A helical minibinder against a DUF6916 protein

A histidine sits in a loop of the DUF6916 domain-containing protein from Alphaproteobacteria, offering a partner both a flat ring to lean against and nitrogens for hydrogen bonding. The rest of this target site runs across strands bearing hydrophobic, polar and charged side chains and into further loops. The partner here is a helical minibinder of 63 residues. All structures and changes in binding are computed predictions, not measurements.

Target sequence: MTQEENEMKTIADLKHDDFSVLIGETFDIGPHQAKLAKVELGPETPDEFRQQFSLTFDCPEGFAGDHNTYALSHEKIGTHAVFMSKVMGSGNKPSLQIIFG

Starting binder sequence: QSAEEAMDLLVKNIDELAKSGRAWAVQKSIEQAEHILEDYKNDPTYEKAKAKYDAAIQRLQNQ

Folding the sequences together gives this model.
């Protein structure tokens, strides 16, 4: 592992409120960009467990991506390899979804 | 990317989440798997993807 950026976290360190403050911002998703549109929170859990959540990104016009593992990047969260599924978003435009268990 | 490849990645994650007791994330991942099957219904590997999905559902029911 190289020490490139001190801002990188592991996927296990990310919590829903790291993303809730970033709704409306653009993330890099591999070679693509998409706007974080929604953070959906799972059921309440005891304090020692990370609460489950999901992220939904609005895909831009002309999006060419598919279900895949992508490098998700943003200045405030660093870069993480995550599986993203393409789902049908509102208005018949696709969205990308990540699930954090 | 093929239906089989996408489903392969997702069912491994479903198994890990189920083993860790993350039931909400399991349900959300099942919904993703169903979207993959719909998106790839004409893919040459659809039947293999469907088989992996069915096996994963069976494993969850046996827990």
């Amino acid at each position: 592992m190289t020490q490139e950026e001190n801002e990188m976290k592991t996927i296990a360190d990310l919590k829903h409120d790291d993303f809730s403050v970033l709704i409306g911002e653009t993330f890099d998703i591999g070679p693509h960009q998409a706007k974080l549109a929604k953070v959906e929170l799972g059921p309440e859990t005891p304090d020692e467990f990370r609460q489950q959540f999901s992220l939904t990104f609005d895909c831009p016009e002309g999006f060419a991506g598919d279900h895949n593992t992508y490098a998700l990047s943003h200045e405030k969260i660093g870069t993480h390899a995550v599986f993203m599924s393409k789902v049908m978003g509102s208005g018949n435009k696709p969205s990308l979804q990540i699930i954090f268990g | 990317q093929s239906a089989e490849e996408a489903m392969d990645l997702l069912v491994k994650n479903i198994d890990e989440l189920a083993k860790s007791g993350r039931a909400w994330a399991v349900q959300k991942s099942i919904e993703q798997a169903e979207h993959i099957l719909e998106d790839y219904k004409n893919d040459p590997t659809y039947e293999k993807a469907k088989a992996k999905y069915d096996a994963a559902i069976q494993r969850l029911q046996n827990q």

In the binder's first helix, Leu9 and Leu10 meet target Phe83. Its second helix stretches from Trp24, beside target Pro43, to Asp39 and Tyr40 at the target's histidine, His67. Each round mutates the binder and compares the variant with the baseline, the best design so far.

Round 1 introduces L17F/A23P/D39E, for a large predicted gain. Binder Leu17 touches target Gly101, while the larger Phe17 also reaches Ile99. Binder Glu39 keeps the aspartate's hydrogen bond to target His67 and, being a carbon longer, adds a salt bridge to Lys86. Position 23 only grazes target Gln52 either way, although proline may steady the start of the helix. The credit cannot be divided from this round, and all three mutations pass into the new baseline.

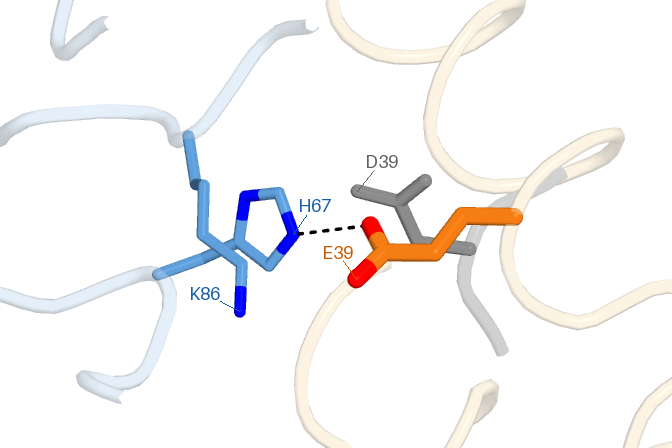
D39E beside target His67 and Lys86, with the old side chain in gray, the new one in orange and target residues in blue. The close-ups each come from a single predicted structure, whose polar contacts are dashed; the text goes by what most predictions agree on, which may be fewer bonds.

Round 2 tries R22Y/K28Y/Q32V, which is predicted to bind far worse. In the baseline, binder Arg22 hydrogen-bonds to the backbone of target Arg50, Lys28 pairs with target Glu40, and Gln32 hydrogen-bonds to target Gln97. The variant cannot be placed reliably. Losing these polar links is a plausible cause, but no single mutation can be blamed.

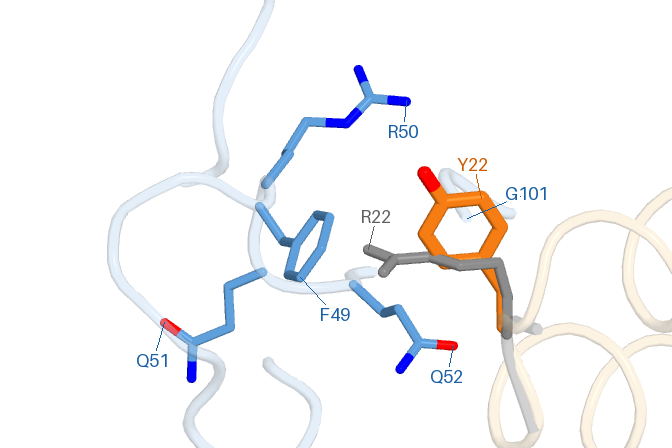
R22Y laid onto the baseline pose, near target Arg50, Gln52 and Gly101.

In round 3, Y40S is predicted to weaken binding greatly. Binder Tyr40 only brushes target His67, and serine makes no lasting contact with the target. Next door, binder Glu39 loses its links to target His67 and Lys86, which suggests that the ring helps hold this part of the interface in position.

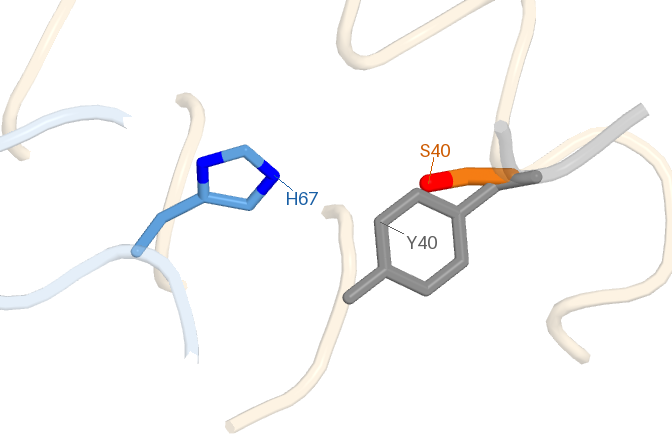
Y40S beside target His67.

Round 4 tests F17M, a predicted loss. Methionine still touches target Ile99 but gives up Gly101, and binder Arg22 loses its hydrogen bond to the target backbone. The broad, rigid phenyl ring probably fills this space better than a flexible chain.

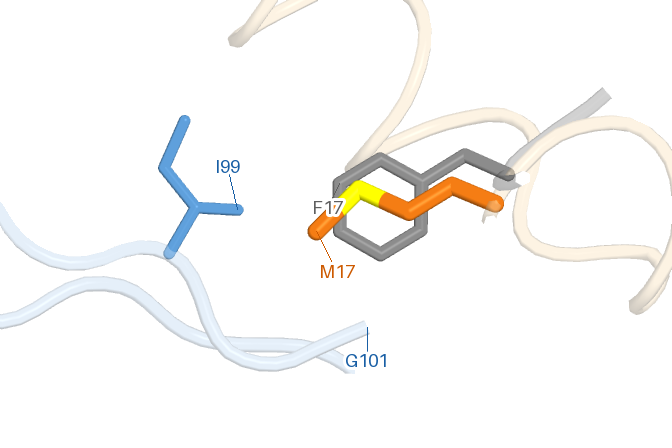
F17M with target Ile99 and Gly101.

The mutation in round 5, A25I, is expected to reduce affinity sharply. Binder Ala25 hydrogen-bonds through its backbone to target Gln52, while the variant has no dependable binding geometry. A backbone bond needs a close approach, and a bulky, branched side chain may prevent it.

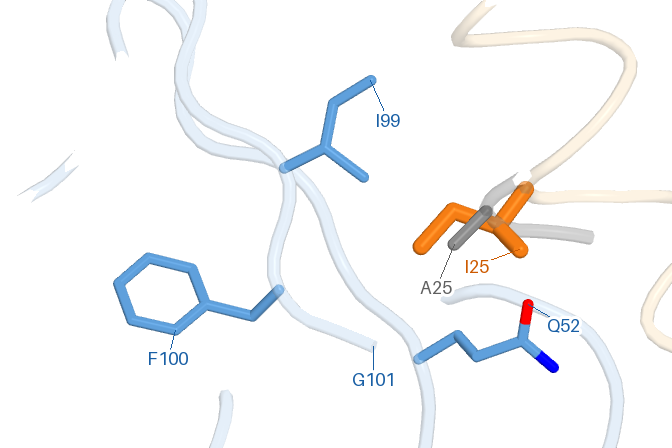
A25I among target Gln52, Ile99, Phe100 and Gly101.

Round 6 makes L9V, which is predicted to be very harmful. Valine keeps the leucine's contact with target Phe83, but binder Gln1 leaves target Asp66 and His67 for Asn68. Valine is shorter and less suited to a helix, so it may change how the first helix sits.

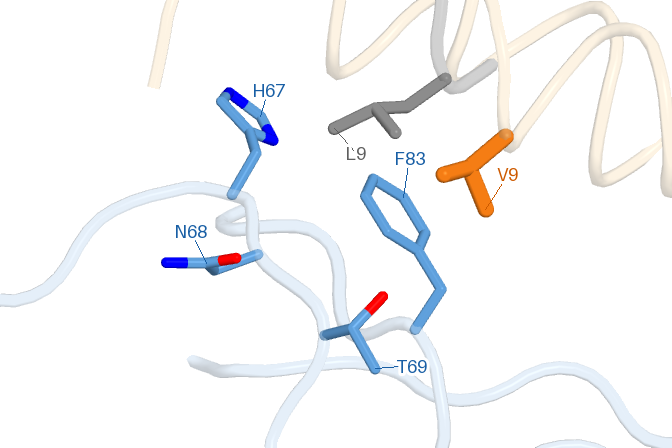
L9V with target His67, Asn68 and Phe83.

Round 7 makes L9M, which is predicted to bind worse, though by a smaller margin than L9V. Methionine retains target Phe83 and also reaches Asn68. Meanwhile binder Gln1 loses touch with target Asp66, and binder Glu39 comes close to that like-charged residue. Leucine's shape seems to matter beyond its hydrophobicity.

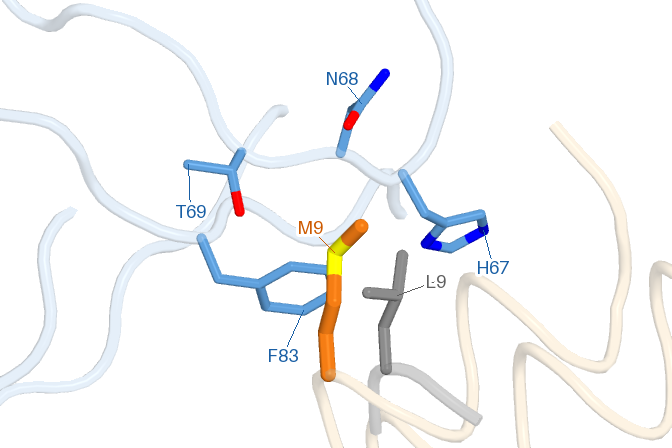
L9M with target His67, Asn68 and Phe83.

Round 8 combines K28H/Q32F/Y40F, for a large predicted loss. No trustworthy pose emerges. Histidine, shorter than lysine and mostly neutral, is unlikely to keep the salt bridge to target Glu40, and phenylalanine at position 32 cannot hydrogen-bond to target Gln97. The effect of removing the hydroxyl from binder Tyr40 cannot be separated from these.

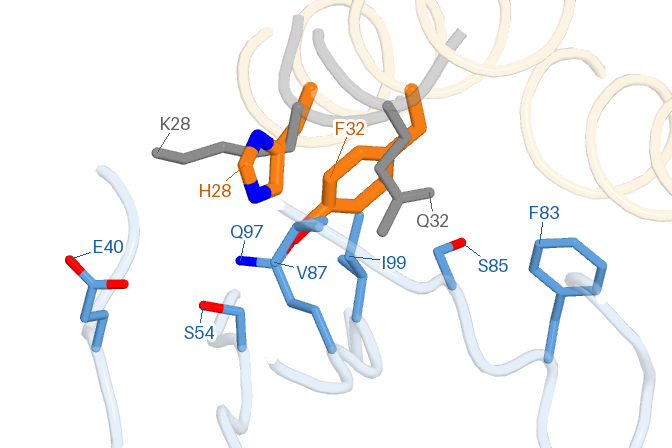
Q32F and K28H facing target Glu40, Ser85, Gln97 and Ile99.

In round 9, E39Y is predicted to weaken binding severely. Tyrosine rests against target His67, but the glutamate's hydrogen bond to that residue and its salt bridge to target Lys86 are gone. Ring contact appears to be a poor substitute for a carboxylate that serves both partners.

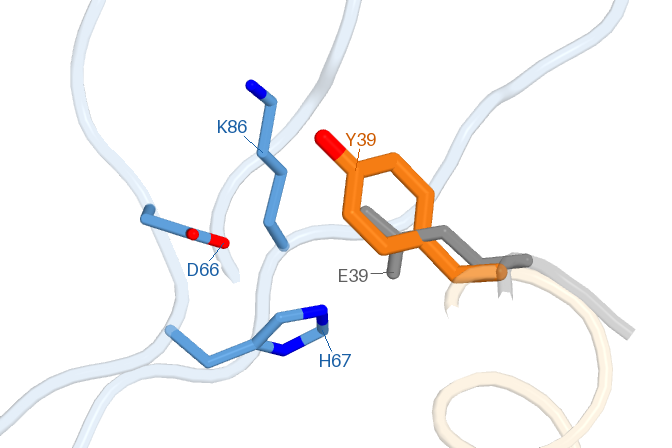
E39Y near target Asp66, His67 and Lys86.

Round 10 tests I36A, which is expected to enhance affinity greatly. Binder Ile36 lies against target His67, whereas alanine hardly reaches it, and binder Leu9 gains a contact with target Asn68. The isoleucine may crowd the histidine's loop, so that trimming it lets the binder settle better; alanine also favors a helix. The mutation joins those of round 1 in the baseline.

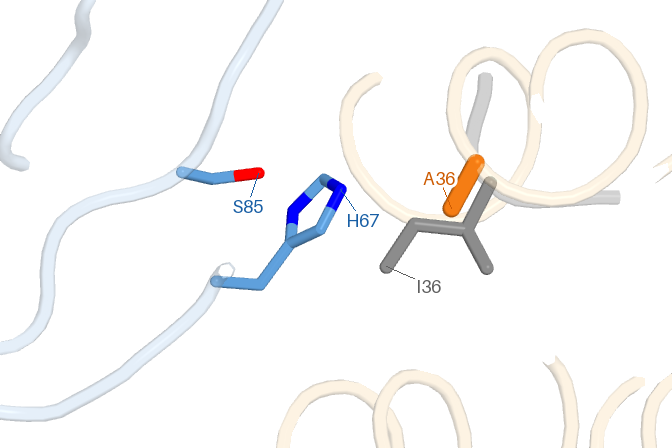
I36A beside target His67 and Ser85.

Round 11 introduces W24H, and the variant is predicted to bind far worse. Binder Trp24 spreads over target Glu40, Gly42, Pro43, Gln52, Phe53 and Ser54, and its backbone hydrogen-bonds to Gln52. With histidine the binder's position becomes uncertain, probably because a small polar ring cannot cover the surface that the indole does.

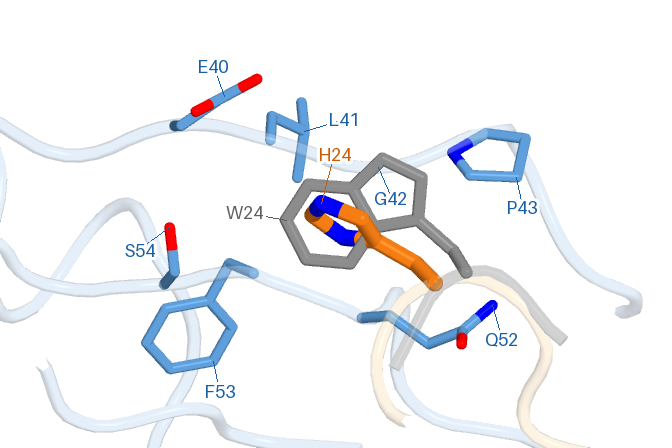
W24H laid onto the baseline pose, with target Glu40 to Pro43 and Gln52 to Ser54.

In round 12, Q1T brings a large predicted loss. Binder Gln1 touches target Asp66 and His67 and hydrogen-bonds to the His67 backbone. Threonine keeps only the Asp66 contact, and binder Glu39 ends up near that residue's negative charge. The glutamine's long, amide-tipped side chain seems better able to fasten the binder's end to this loop.

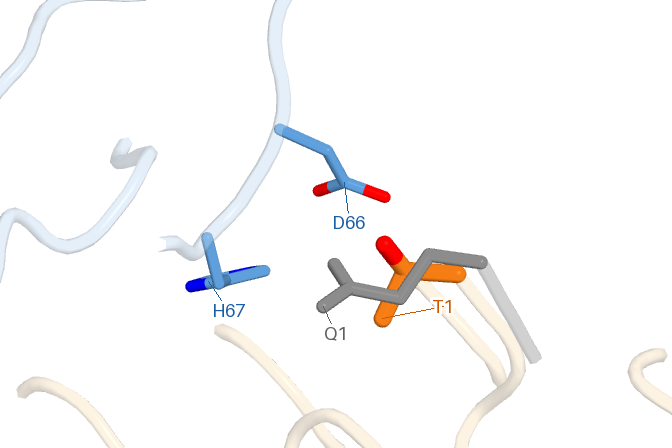
Q1T beside target Asp66 and His67.

Round 13 applies Q1P/R22M/H35E, a set predicted to be very harmful. Binder Arg22 and His35 hydrogen-bond to the target backbone at Arg50 and Met88, respectively, whereas Met22 merely skims target Gly101 and Glu35 finds no stable partner. The whole binder shifts: its Pro1 lies by target Met88 and Asn92, away from His67, and its Leu9 leaves target Phe83. Each mutation removes a bond to the target backbone, so any of them could contribute.

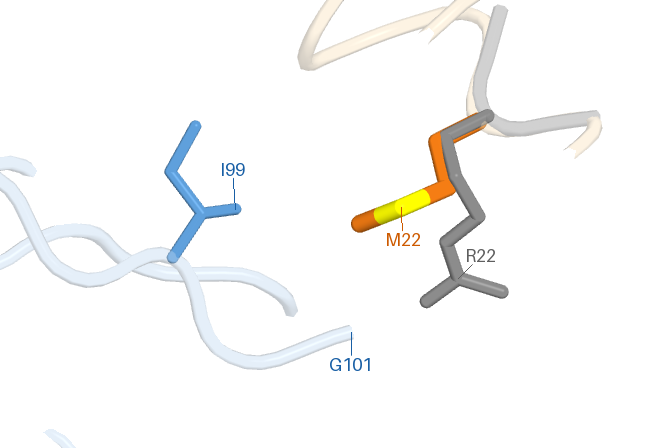
R22M near target Ile99 and Gly101, with the old binder laid onto the new pose.

Round 14 tries L9H/K28L/Q32H, which is expected to reduce affinity steeply. The variant finds no convincing arrangement on the target. A polar ring replaces the leucine beside target Phe83, the charge facing target Glu40 disappears, and the amide bonded to target Gln97 becomes a stiffer ring. All are plausible costs, and none is isolated.

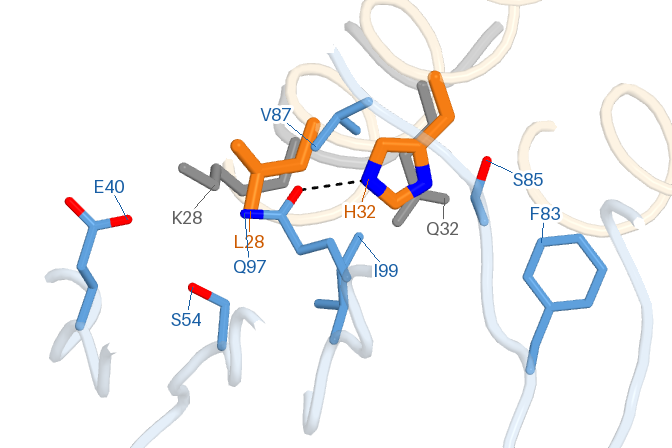
Q32H and K28L facing target Glu40, Ser85, Gln97 and Ile99.

The mutation in round 15, Q1M, is predicted to weaken binding greatly. Methionine has roughly glutamine's length but lacks its amide, and the variant cannot be positioned with confidence. Together with Q1T, this suggests that the hydrogen bond to the backbone of target His67 matters and that reach alone is not enough.

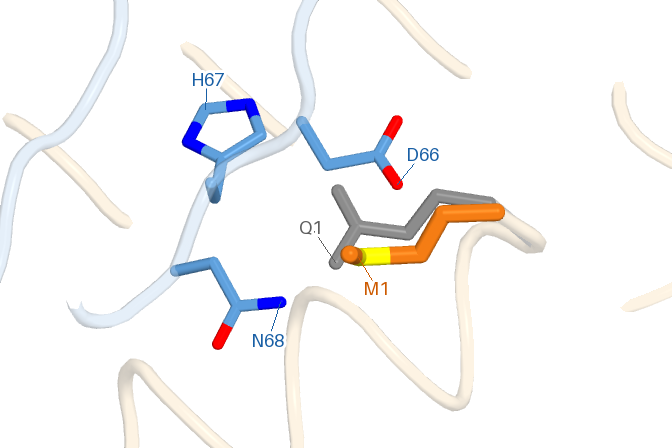
Q1M laid onto the baseline pose, by target Asp66, His67 and Asn68.

Round 16 combines F17V/K28N/H35F and is predicted to bind far worse. The pose is unresolved, so only the baseline contacts offer clues. Valine is probably too small to span target Ile99 and Gly101, asparagine has no charge for target Glu40, and phenylalanine cannot copy the histidine's hydrogen bond to target Met88. Their separate shares are unknown.

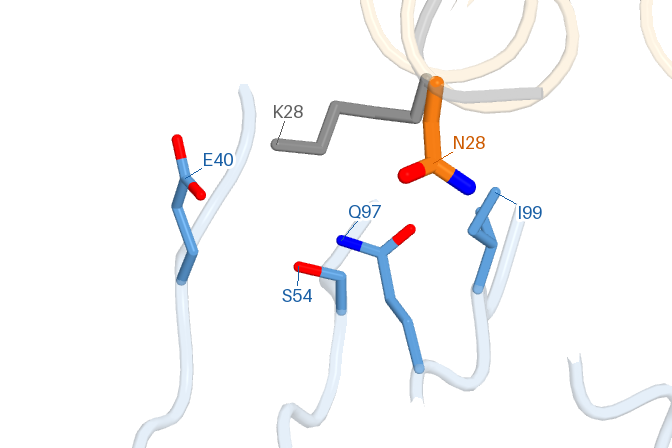
K28N laid onto the baseline pose, with target Glu40, Ser54, Gln97 and Ile99.

In round 17, E39H gives a large predicted loss. Where glutamate engages target His67 and Lys86, histidine holds no consistent contact. As with tyrosine, the likely shortfall is the missing negative charge at the end of a flexible side chain.

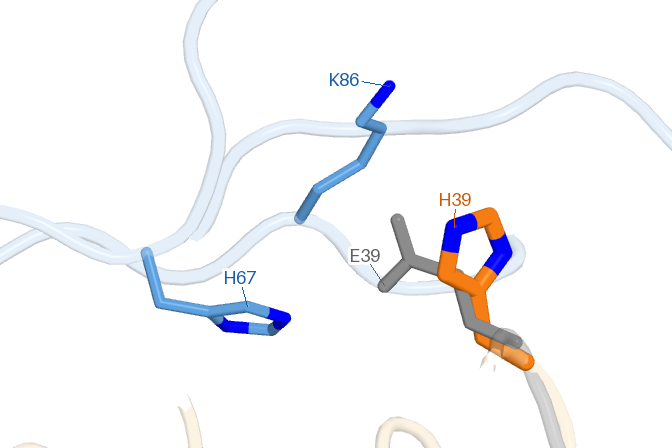
E39H beside target His67 and Lys86.

Round 18 introduces Q1H/F17Y/Q32L, which is predicted to be very harmful. No reliable complex results. The binder gives up the glutamines that hydrogen-bond to target His67 and Gln97, and adds a hydroxyl to the ring that sits by target Ile99. The other position 1 variants make Q1H a suspect, but the remaining mutations may also cost something.

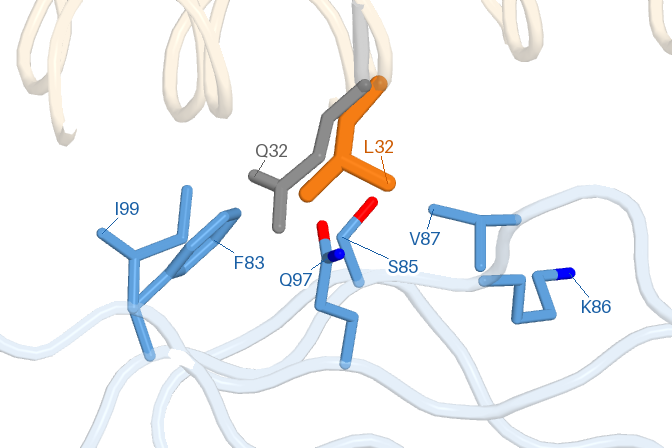
Q32L laid onto the baseline pose, among target Ser85, Val87, Gln97 and Ile99.

Round 19 tests L10E, which is expected to reduce affinity sharply. Binder Leu10 nestles against target Phe83, and the glutamate variant has no well-defined placement. A carboxylate pressed against a phenyl ring would shed water without gaining a polar partner, which probably explains the loss.

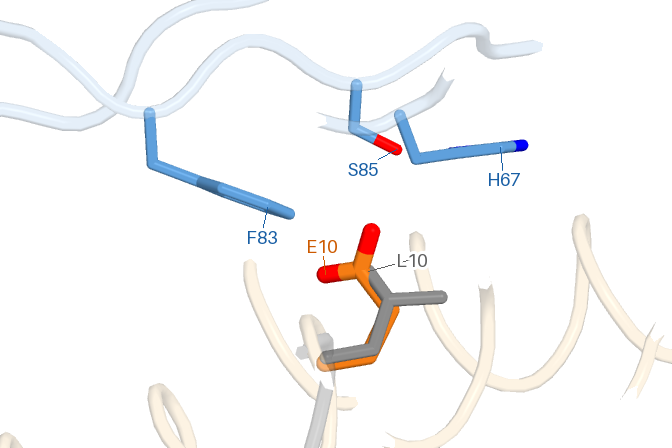
L10E laid onto the baseline pose, near target His67, Phe83 and Ser85.

The best design overall is the baseline from round 10. It carries L17F/A23P/I36A/D39E and is predicted to bind far better than the starting binder, through a confidently modelled interface.

Final binder sequence: QSAEEAMDLLVKNIDEFAKSGRPWAVQKSIEQAEHALEEYKNDPTYEKAKAKYDAAIQRLQNQ

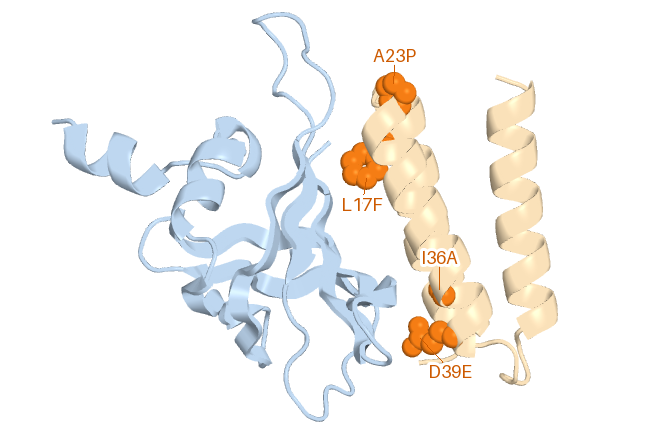
The whole final complex, with the target in pale blue, the binder in pale orange and side chains that differ from the start as orange spheres.

For this target, the predictions favor well-fitted hydrophobic side chains across the strands. The binder does best with tryptophan at 24 over target Pro43 and its surroundings, leucines at 9 and 10 against target Phe83, and phenylalanine at 17 across target Ile99 and Gly101. Small size is favored at 25, where the backbone meets target Gln52, and at 36, beside target His67; alanine outperforms isoleucine at both.

Around the target's histidine, the predictions favor a binder with glutamine at 1 to bond to the loop's backbone, glutamate at 39 to link target His67 and Lys86, and tyrosine at 40 in apparent support. Binder Arg22, Lys28, Gln32 and His35 supply further polar contacts that look worth keeping, although they, like Pro23, are tested only in combinations. The changes to avoid are a negative charge against target Phe83, branched bulk at binder positions 25 and 36, a smaller ring at 24, and replacements that sacrifice the hydrogen bonds or salt bridge made by positions 1 and 39.